# A minibinder against a Planctomycetota globin domain

The starting design was an 83-residue minibinder that lay against a globin domain-containing protein from Planctomycetota, using two helices and a tail of aspartates and phenylalanines.

Target sequence: MDINESVEAILSDKQVMCELFFRRFLEKHPEARQYFADADMTKQANFLTIALAIIEDHYEHEYRTTEHYLKVLGTRHRKWGIPVELYAPFRDCLLETMAEFHGDDWTEELAGQWRKAIDKATETMLEGYDHTYIY

Starting sequence: MKKKISDEEADKEIKKAKKKIKGGNFDLVDLAKLVLKLFKKFDEDNYNYPDASNIIWKILSIYFNDDDDDDDDDDDDFFFFFV

The structures and binding outcomes described here are predictions, with no measured affinity behind them. Labels such as L11 always denote target residues, while binder residues are given by position.

The binder's helix 2 ran across L11, I50 and I54 toward Y63 and R64. Helix 3 covered H68, Y69 and Y135 and ended beside F47, and the tail reached W80 and F90. Each candidate was made from the running best and compared with it.

## The helices and their contacts with F47 and R64

The first candidate combined L to G at position 28, K to R at 40, F to I at 64 and F to V at 79, and was predicted to weaken binding. Leucine 28 in helix 2 had rested against K14, N46, T49 and I50, whereas glycine only grazed L11 and I50. Position 64 in helix 3 lost its backbone hydrogen bond to K43, and the tail's valine loosened from W80. Reduced hydrophobic coverage was a plausible cause.

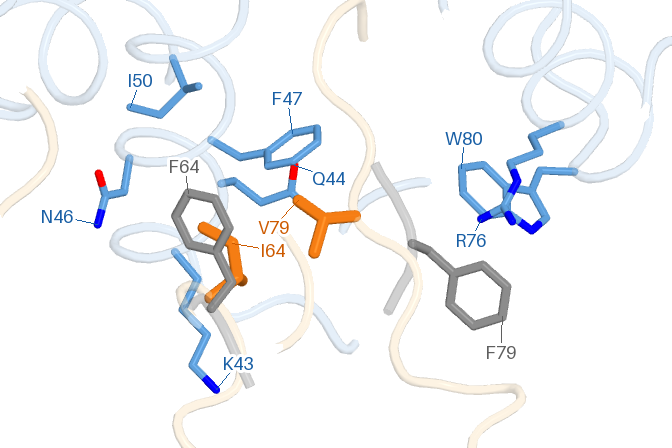
F to I at position 64 and F to V at 79 near K43, F47 and W80, with old side chains gray, new ones orange and target residues blue. In every panel, a dashed line is a polar contact in that particular model; the text follows the consensus of the predictions, so the two can differ.

Replacing D with N at position 43, N with I at 54, L with Y at 60 and F with W at 81 left predicted binding unchanged. Neutralizing position 43 in helix 2 removed a salt bridge to R64. Tyrosine 60 in helix 3 added contact with F47 and I50 and a hydrogen bond to Y69, possibly compensating, while position 81 moved from W80 to H77.

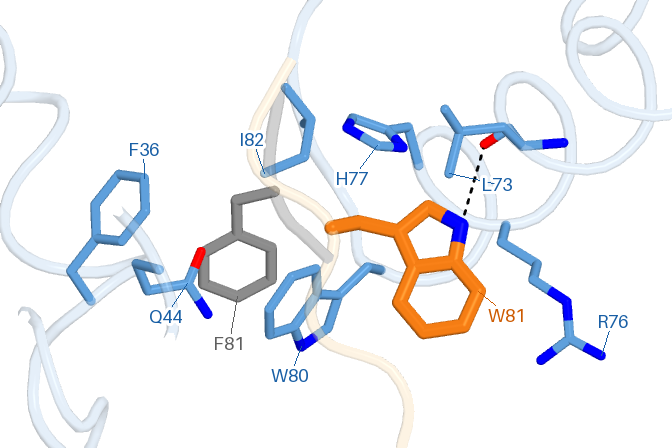
F to W at position 81, with H77 and W80.

A predicted loss followed K to P at position 40, S to A at 53, N to D at 54 and I to M at 56. In helix 3, alanine lacked the hydroxyl that had bonded to H68, and methionine eased away from Y69. Proline still touched Y63 but may have distorted helix 2, where position 39 lost its backbone hydrogen bond to T65.

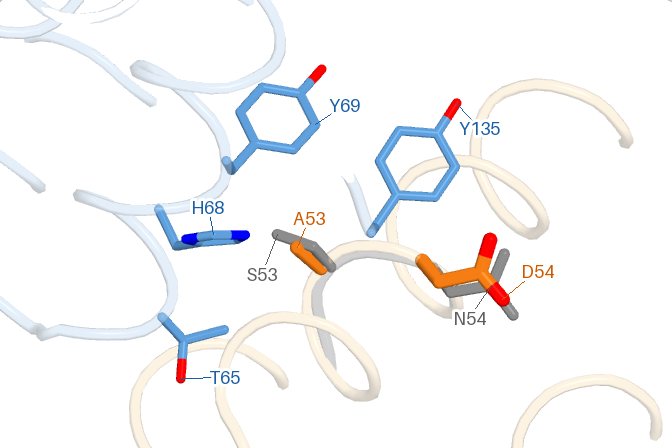
S to A at position 53 and N to D at 54, with H68, Y69 and Y135.

D to H at position 43 with D to E at 77 had a neutral predicted effect. Histidine kept the hydrogen bond to the R64 backbone and lay against that residue without a salt bridge, suggesting that the charge was dispensable. Position 77 in the tail stayed off the target.

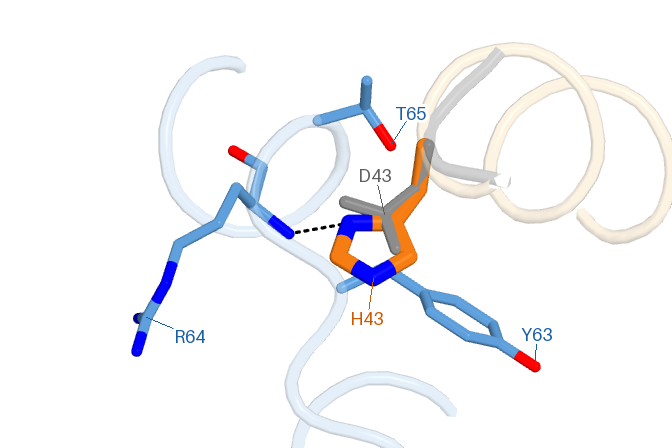
D to H at position 43, with Y63, R64 and T65.

No predicted change came from V to L at position 29, F to M at 42, Y to F at 49 and F to Y at 81. Leucine 29 kept the L11 contact. Removing the hydroxyl at position 49 in helix 3 cost a hydrogen bond to R64, but the loop asparagine at 46 supplied another. Tyrosine 81 left W80 for F47, L48, A51 and L73.

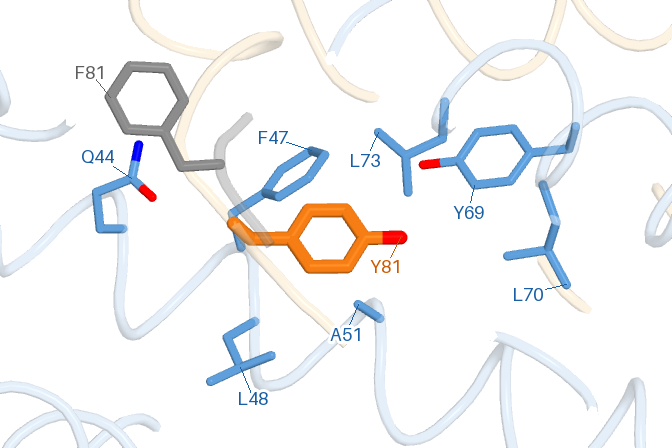
F to Y at position 81, with F47, L48, A51 and L73.

## The tail and the H68 surface

F to V at position 79 and F to K at 82 made no predicted difference. Valine gave up W80, and lysine lost the contacts with I82 and F90 and a backbone hydrogen bond to H77. These tail rings therefore appeared to contribute little.

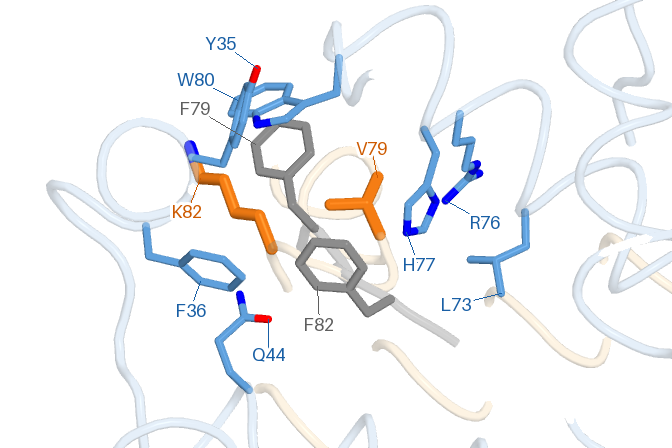
F to V at position 79 and F to K at 82 near H77 and W80, with the old binder overlaid on the new pose.

Y to L at position 49 with S to T at 53 was predicted to strengthen binding, and this candidate became the running best. Leucine still contacted R64, T65 and H68, while the hydrogen bond to R64 passed to position 46. Threonine rested against H68 and Y69 in place of serine's hydrogen bond. Its extra methyl group may have suited these aromatic neighbors, although neither replacement was tested alone.

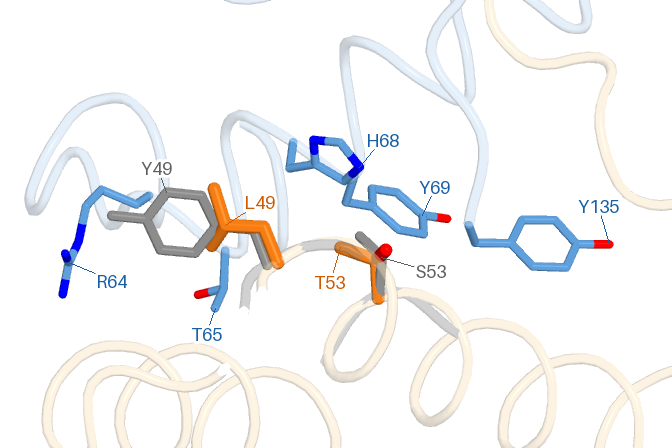
Y to L at position 49 and S to T at 53, with R64, H68 and Y69.

The predicted effect was neutral for A to R at position 32, F to H at 80, F to W at 81 and V to A at 83. Arginine in helix 2 formed salt bridges with E8 and E56, and tryptophan moved from L48 and A51 to a hydrophobic group including F36 and F90. Lost helix 2 contacts with N46, I50 and I54 may have offset these additions.

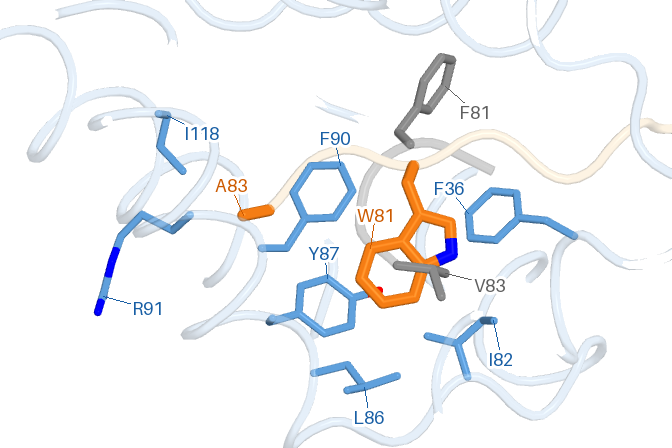
F to W at position 81 and V to A at 83, with F36, I82 and F90.

Predicted binding also held steady with F to N at position 39, D to N at 43, D to S at 74 and V to K at 83. Asparagine 39 in helix 2 kept the backbone hydrogen bond to T65 but lost I54, T66 and Y69. Position 43 gave up its salt bridge, and lysine 83 moved from F36 to Y87 and F90. The contacts did not explain why losing so well-placed a ring was tolerated.

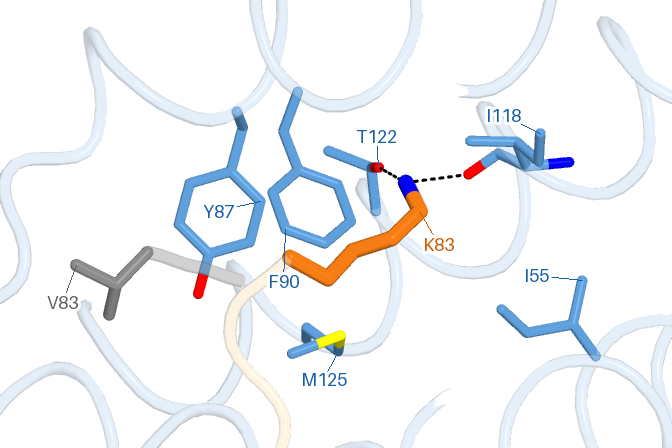
V to K at position 83 near Y87 and F90, with the old binder overlaid on the new pose.

## The I50 patch and the tail

L to V at position 28 with D to N at 76 produced neither a predicted gain nor a loss. Valine released N46 and T49 but kept K14 and I50, so a smaller branched side chain appeared sufficient. Position 76 remained off the target.

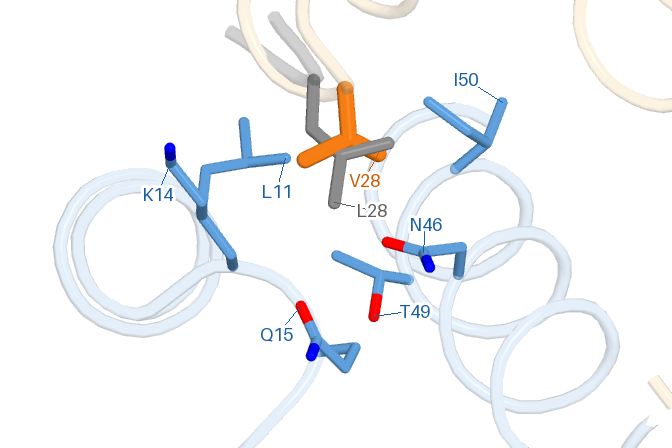
L to V at position 28, with K14, N46, T49 and I50.

K to L at position 2, L to K at 49, L to T at 60 and F to L at 79 left the prediction level. Lysine 49 still lay along R64 and H68 despite sharing arginine's charge. Threonine 60 lost Y69, leucine 79 settled against F47, and leucine 2 only brushed R64.

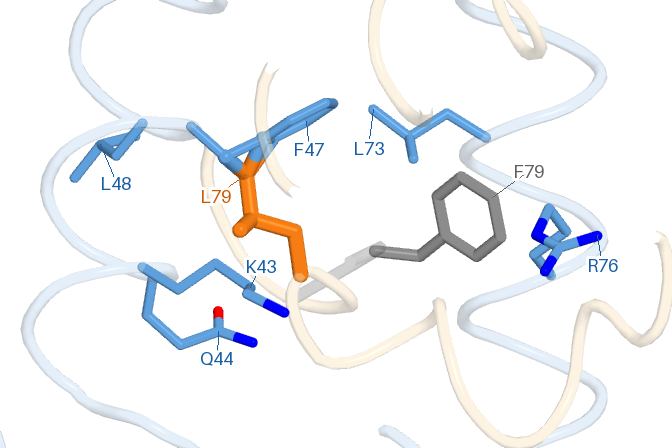
F to L at position 79, with K43, Q44 and F47.

The predicted effect was negative for L to A at position 28, L to W at 49, D to E at 76 and F to L at 81. Alanine retained only I50, and leucine 81 left L48, A51 and H77 for F90. Tryptophan kept the same neighbors, but hydrogen bonds to R64 from position 46 and the backbone of 43 disappeared. Either too little side chain at 28 or crowding at 49 could have contributed.

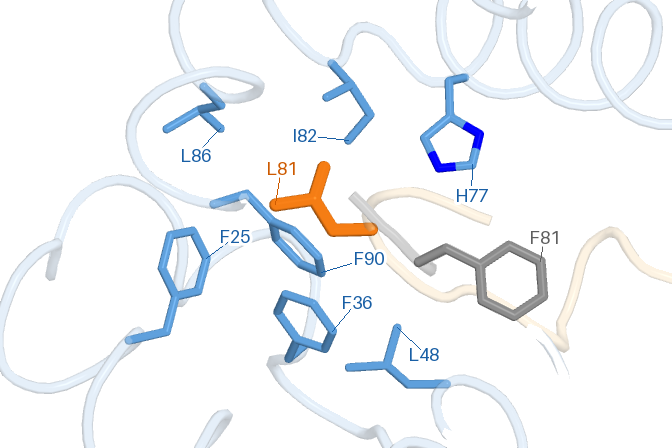
F to L at position 81, with L48, H77 and F90.

F to L at position 39 with V to F at 83 was predicted to leave binding as it was. Leucine kept T65 and T66 but no longer reached I54 or Y69. The terminal phenylalanine exchanged F36 for A51 and F90.

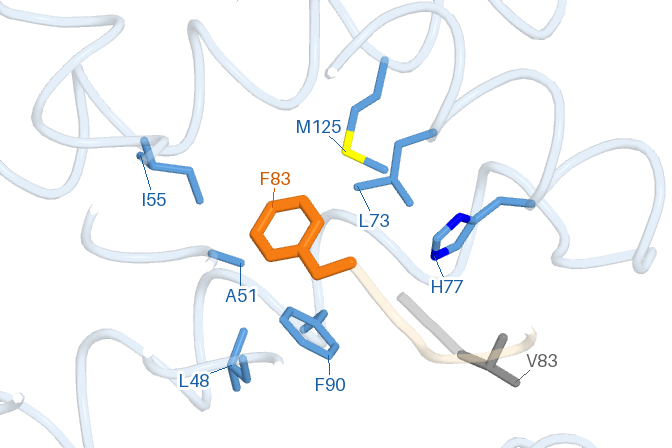
V to F at position 83 near A51 and F90, with the old binder overlaid on the new pose.

Nor did F to E at position 82 with V to A at 83 shift the prediction. Glutamate abandoned the largely hydrophobic site formed by I55, Y87, F90 and M125, and alanine lost F36. The tail's tip again seemed not to be an anchor.

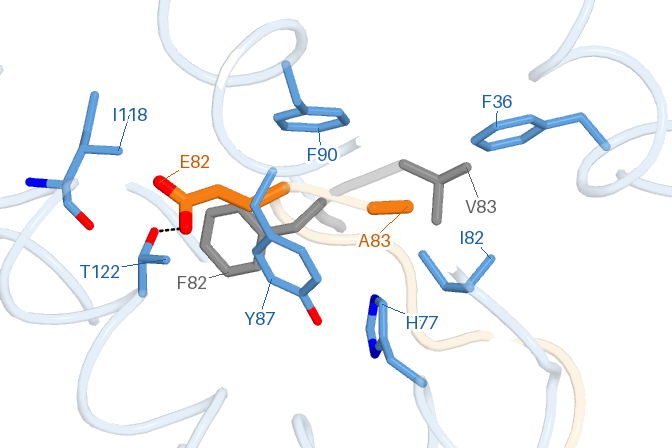
F to E at position 82 and V to A at 83, with F36, Y87 and F90.

L to A at position 31, V to M at 35, D to G at 75 and F to Y at 80 had no net predicted effect. In helix 2, alanine loosened from I50 and methionine lost I54. Tyrosine's closer fit against K43, Q44 and F47, or a new salt bridge from position 27 to K14, may have compensated.

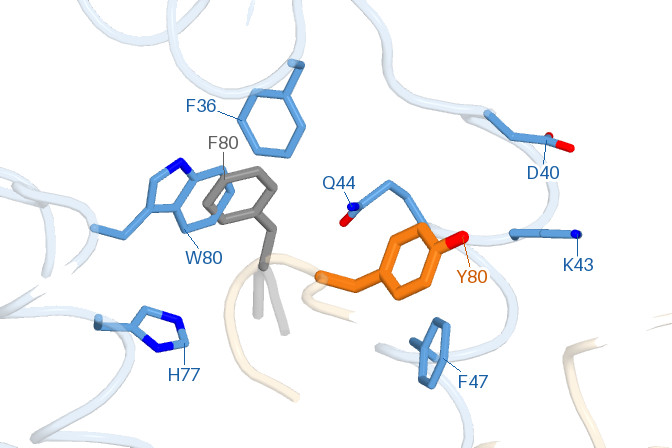
F to Y at position 80, with K43, Q44 and F47.

## The polar margins near E8, R64 and R76

A predicted gain came from V to K at position 29, D to H at 43, L to Q at 49 and F to P at 82, and all were carried into the running best. Lysine in helix 2 kept valine's L11 contact while adding a salt bridge to E8 and a hydrogen bond to S12. Histidine and glutamine lay against R64, proline left the target, and threonine 53 gained a hydrogen bond to H68 and contact with V72. Lysine's nonpolar stem and charged tip offered a plausible explanation, but its contribution was not isolated.

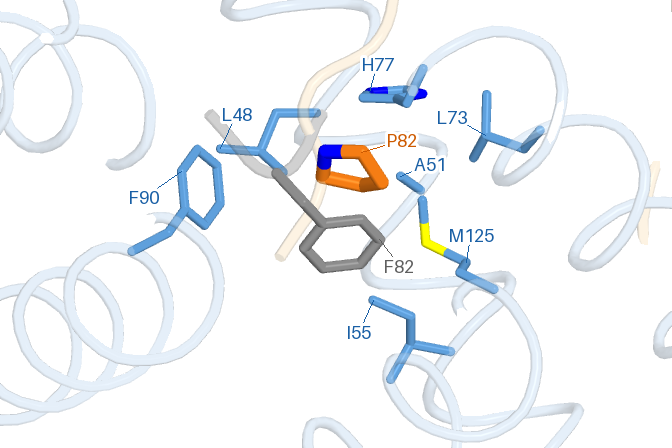
F to P at position 82, with I55, F90 and M125.

F to L at position 39 with D to V at 75 was neutral in the prediction. Leucine again lost I54 and Y69. Valine removed a salt bridge to R76 and a hydrogen bond to Y135, tail interactions that were perhaps too exposed to water to matter much.

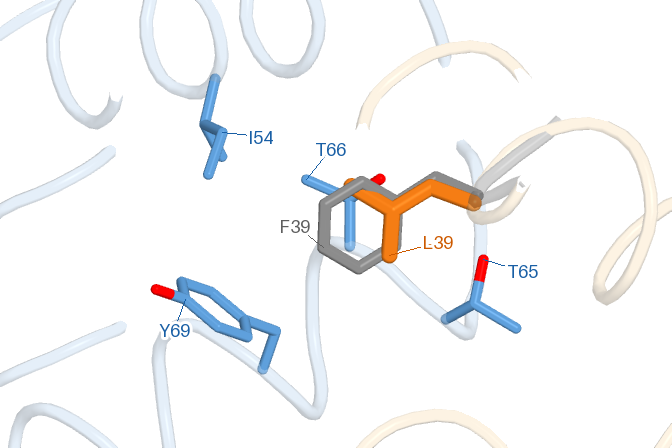
F to L at position 39, with I54, T65, T66 and Y69.

L to V at position 28, F to I at 64, F to Y at 80 and F to G at 81 brought no predicted change. Valine kept K14, T49 and I50, and isoleucine preserved contact with K43, N46 and F47, suggesting that aliphatic side chains sufficed at both sites. Tyrosine engaged Q44 and F47, while glycine released H77.

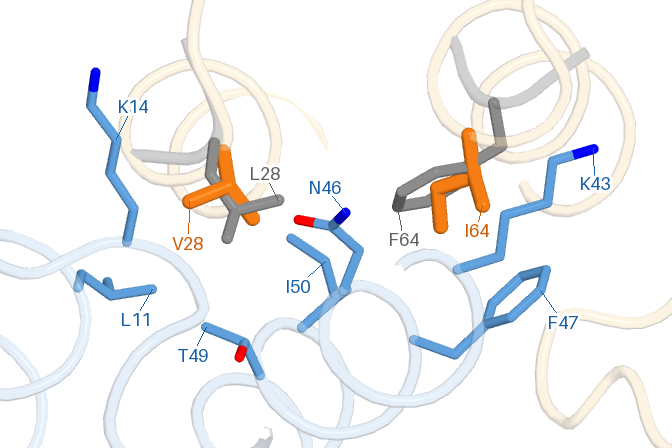
L to V at position 28 and F to I at 64, with K14, F47 and I50.

With D to V at position 75 and F to K at 79, predicted binding stayed level. The bonds to R76 and Y135 were again lost. Position 79, previously only grazing F47, lay against W80 and formed a backbone hydrogen bond to Q44.

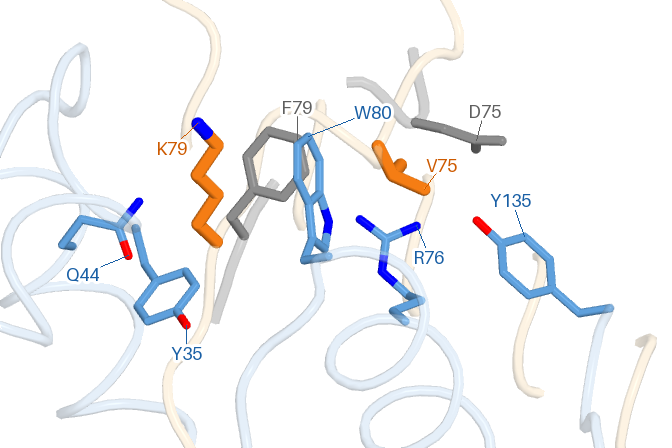
D to V at position 75 and F to K at 79, with Q44, R76, W80 and Y135.

## The interface as a whole

The overall best was the sixteenth candidate, which had a confidently modelled interface and was predicted to bind more strongly than the start. It carried V to K at position 29, D to H at 43, Y to Q at 49 (by way of L), S to T at 53 and F to P at 82.

Final sequence: MKKKISDEEADKEIKKAKKKIKGGNFDLKDLAKLVLKLFKKFHEDNYNQPDATNIIWKILSIYFNDDDDDDDDDDDDFFFFPV

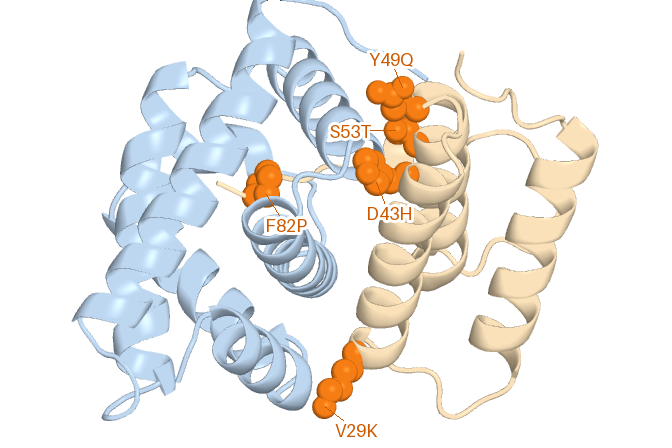
The final complex, with the target pale blue, the binder pale orange and side chains differing from the start as orange spheres.

The predictions favored an interface carried by the two helices. Position 28 suited leucine or valine against I50, and position 64 suited phenylalanine or isoleucine against F47. Leucine 36 on A53 and I54 and tryptophan 57 on Y69, L73 and R76 provided further hydrophobic coverage, though neither was varied. Position 39 accepted smaller residues that kept its backbone bond to T65.

At the margins, the favored combinations placed lysine at 29 beside E8, threonine at 53 against H68 and Y69, and leucine or glutamine at 49 along R64. Position 43 needed no negative charge, and added bulk or salt bridges in the tail brought no predicted gain. The replacements to avoid, each seen only in combination, were glycine or alanine at 28, tryptophan at 49, and the set that paired proline at 40 with alanine at 53, aspartate at 54 and methionine at 56.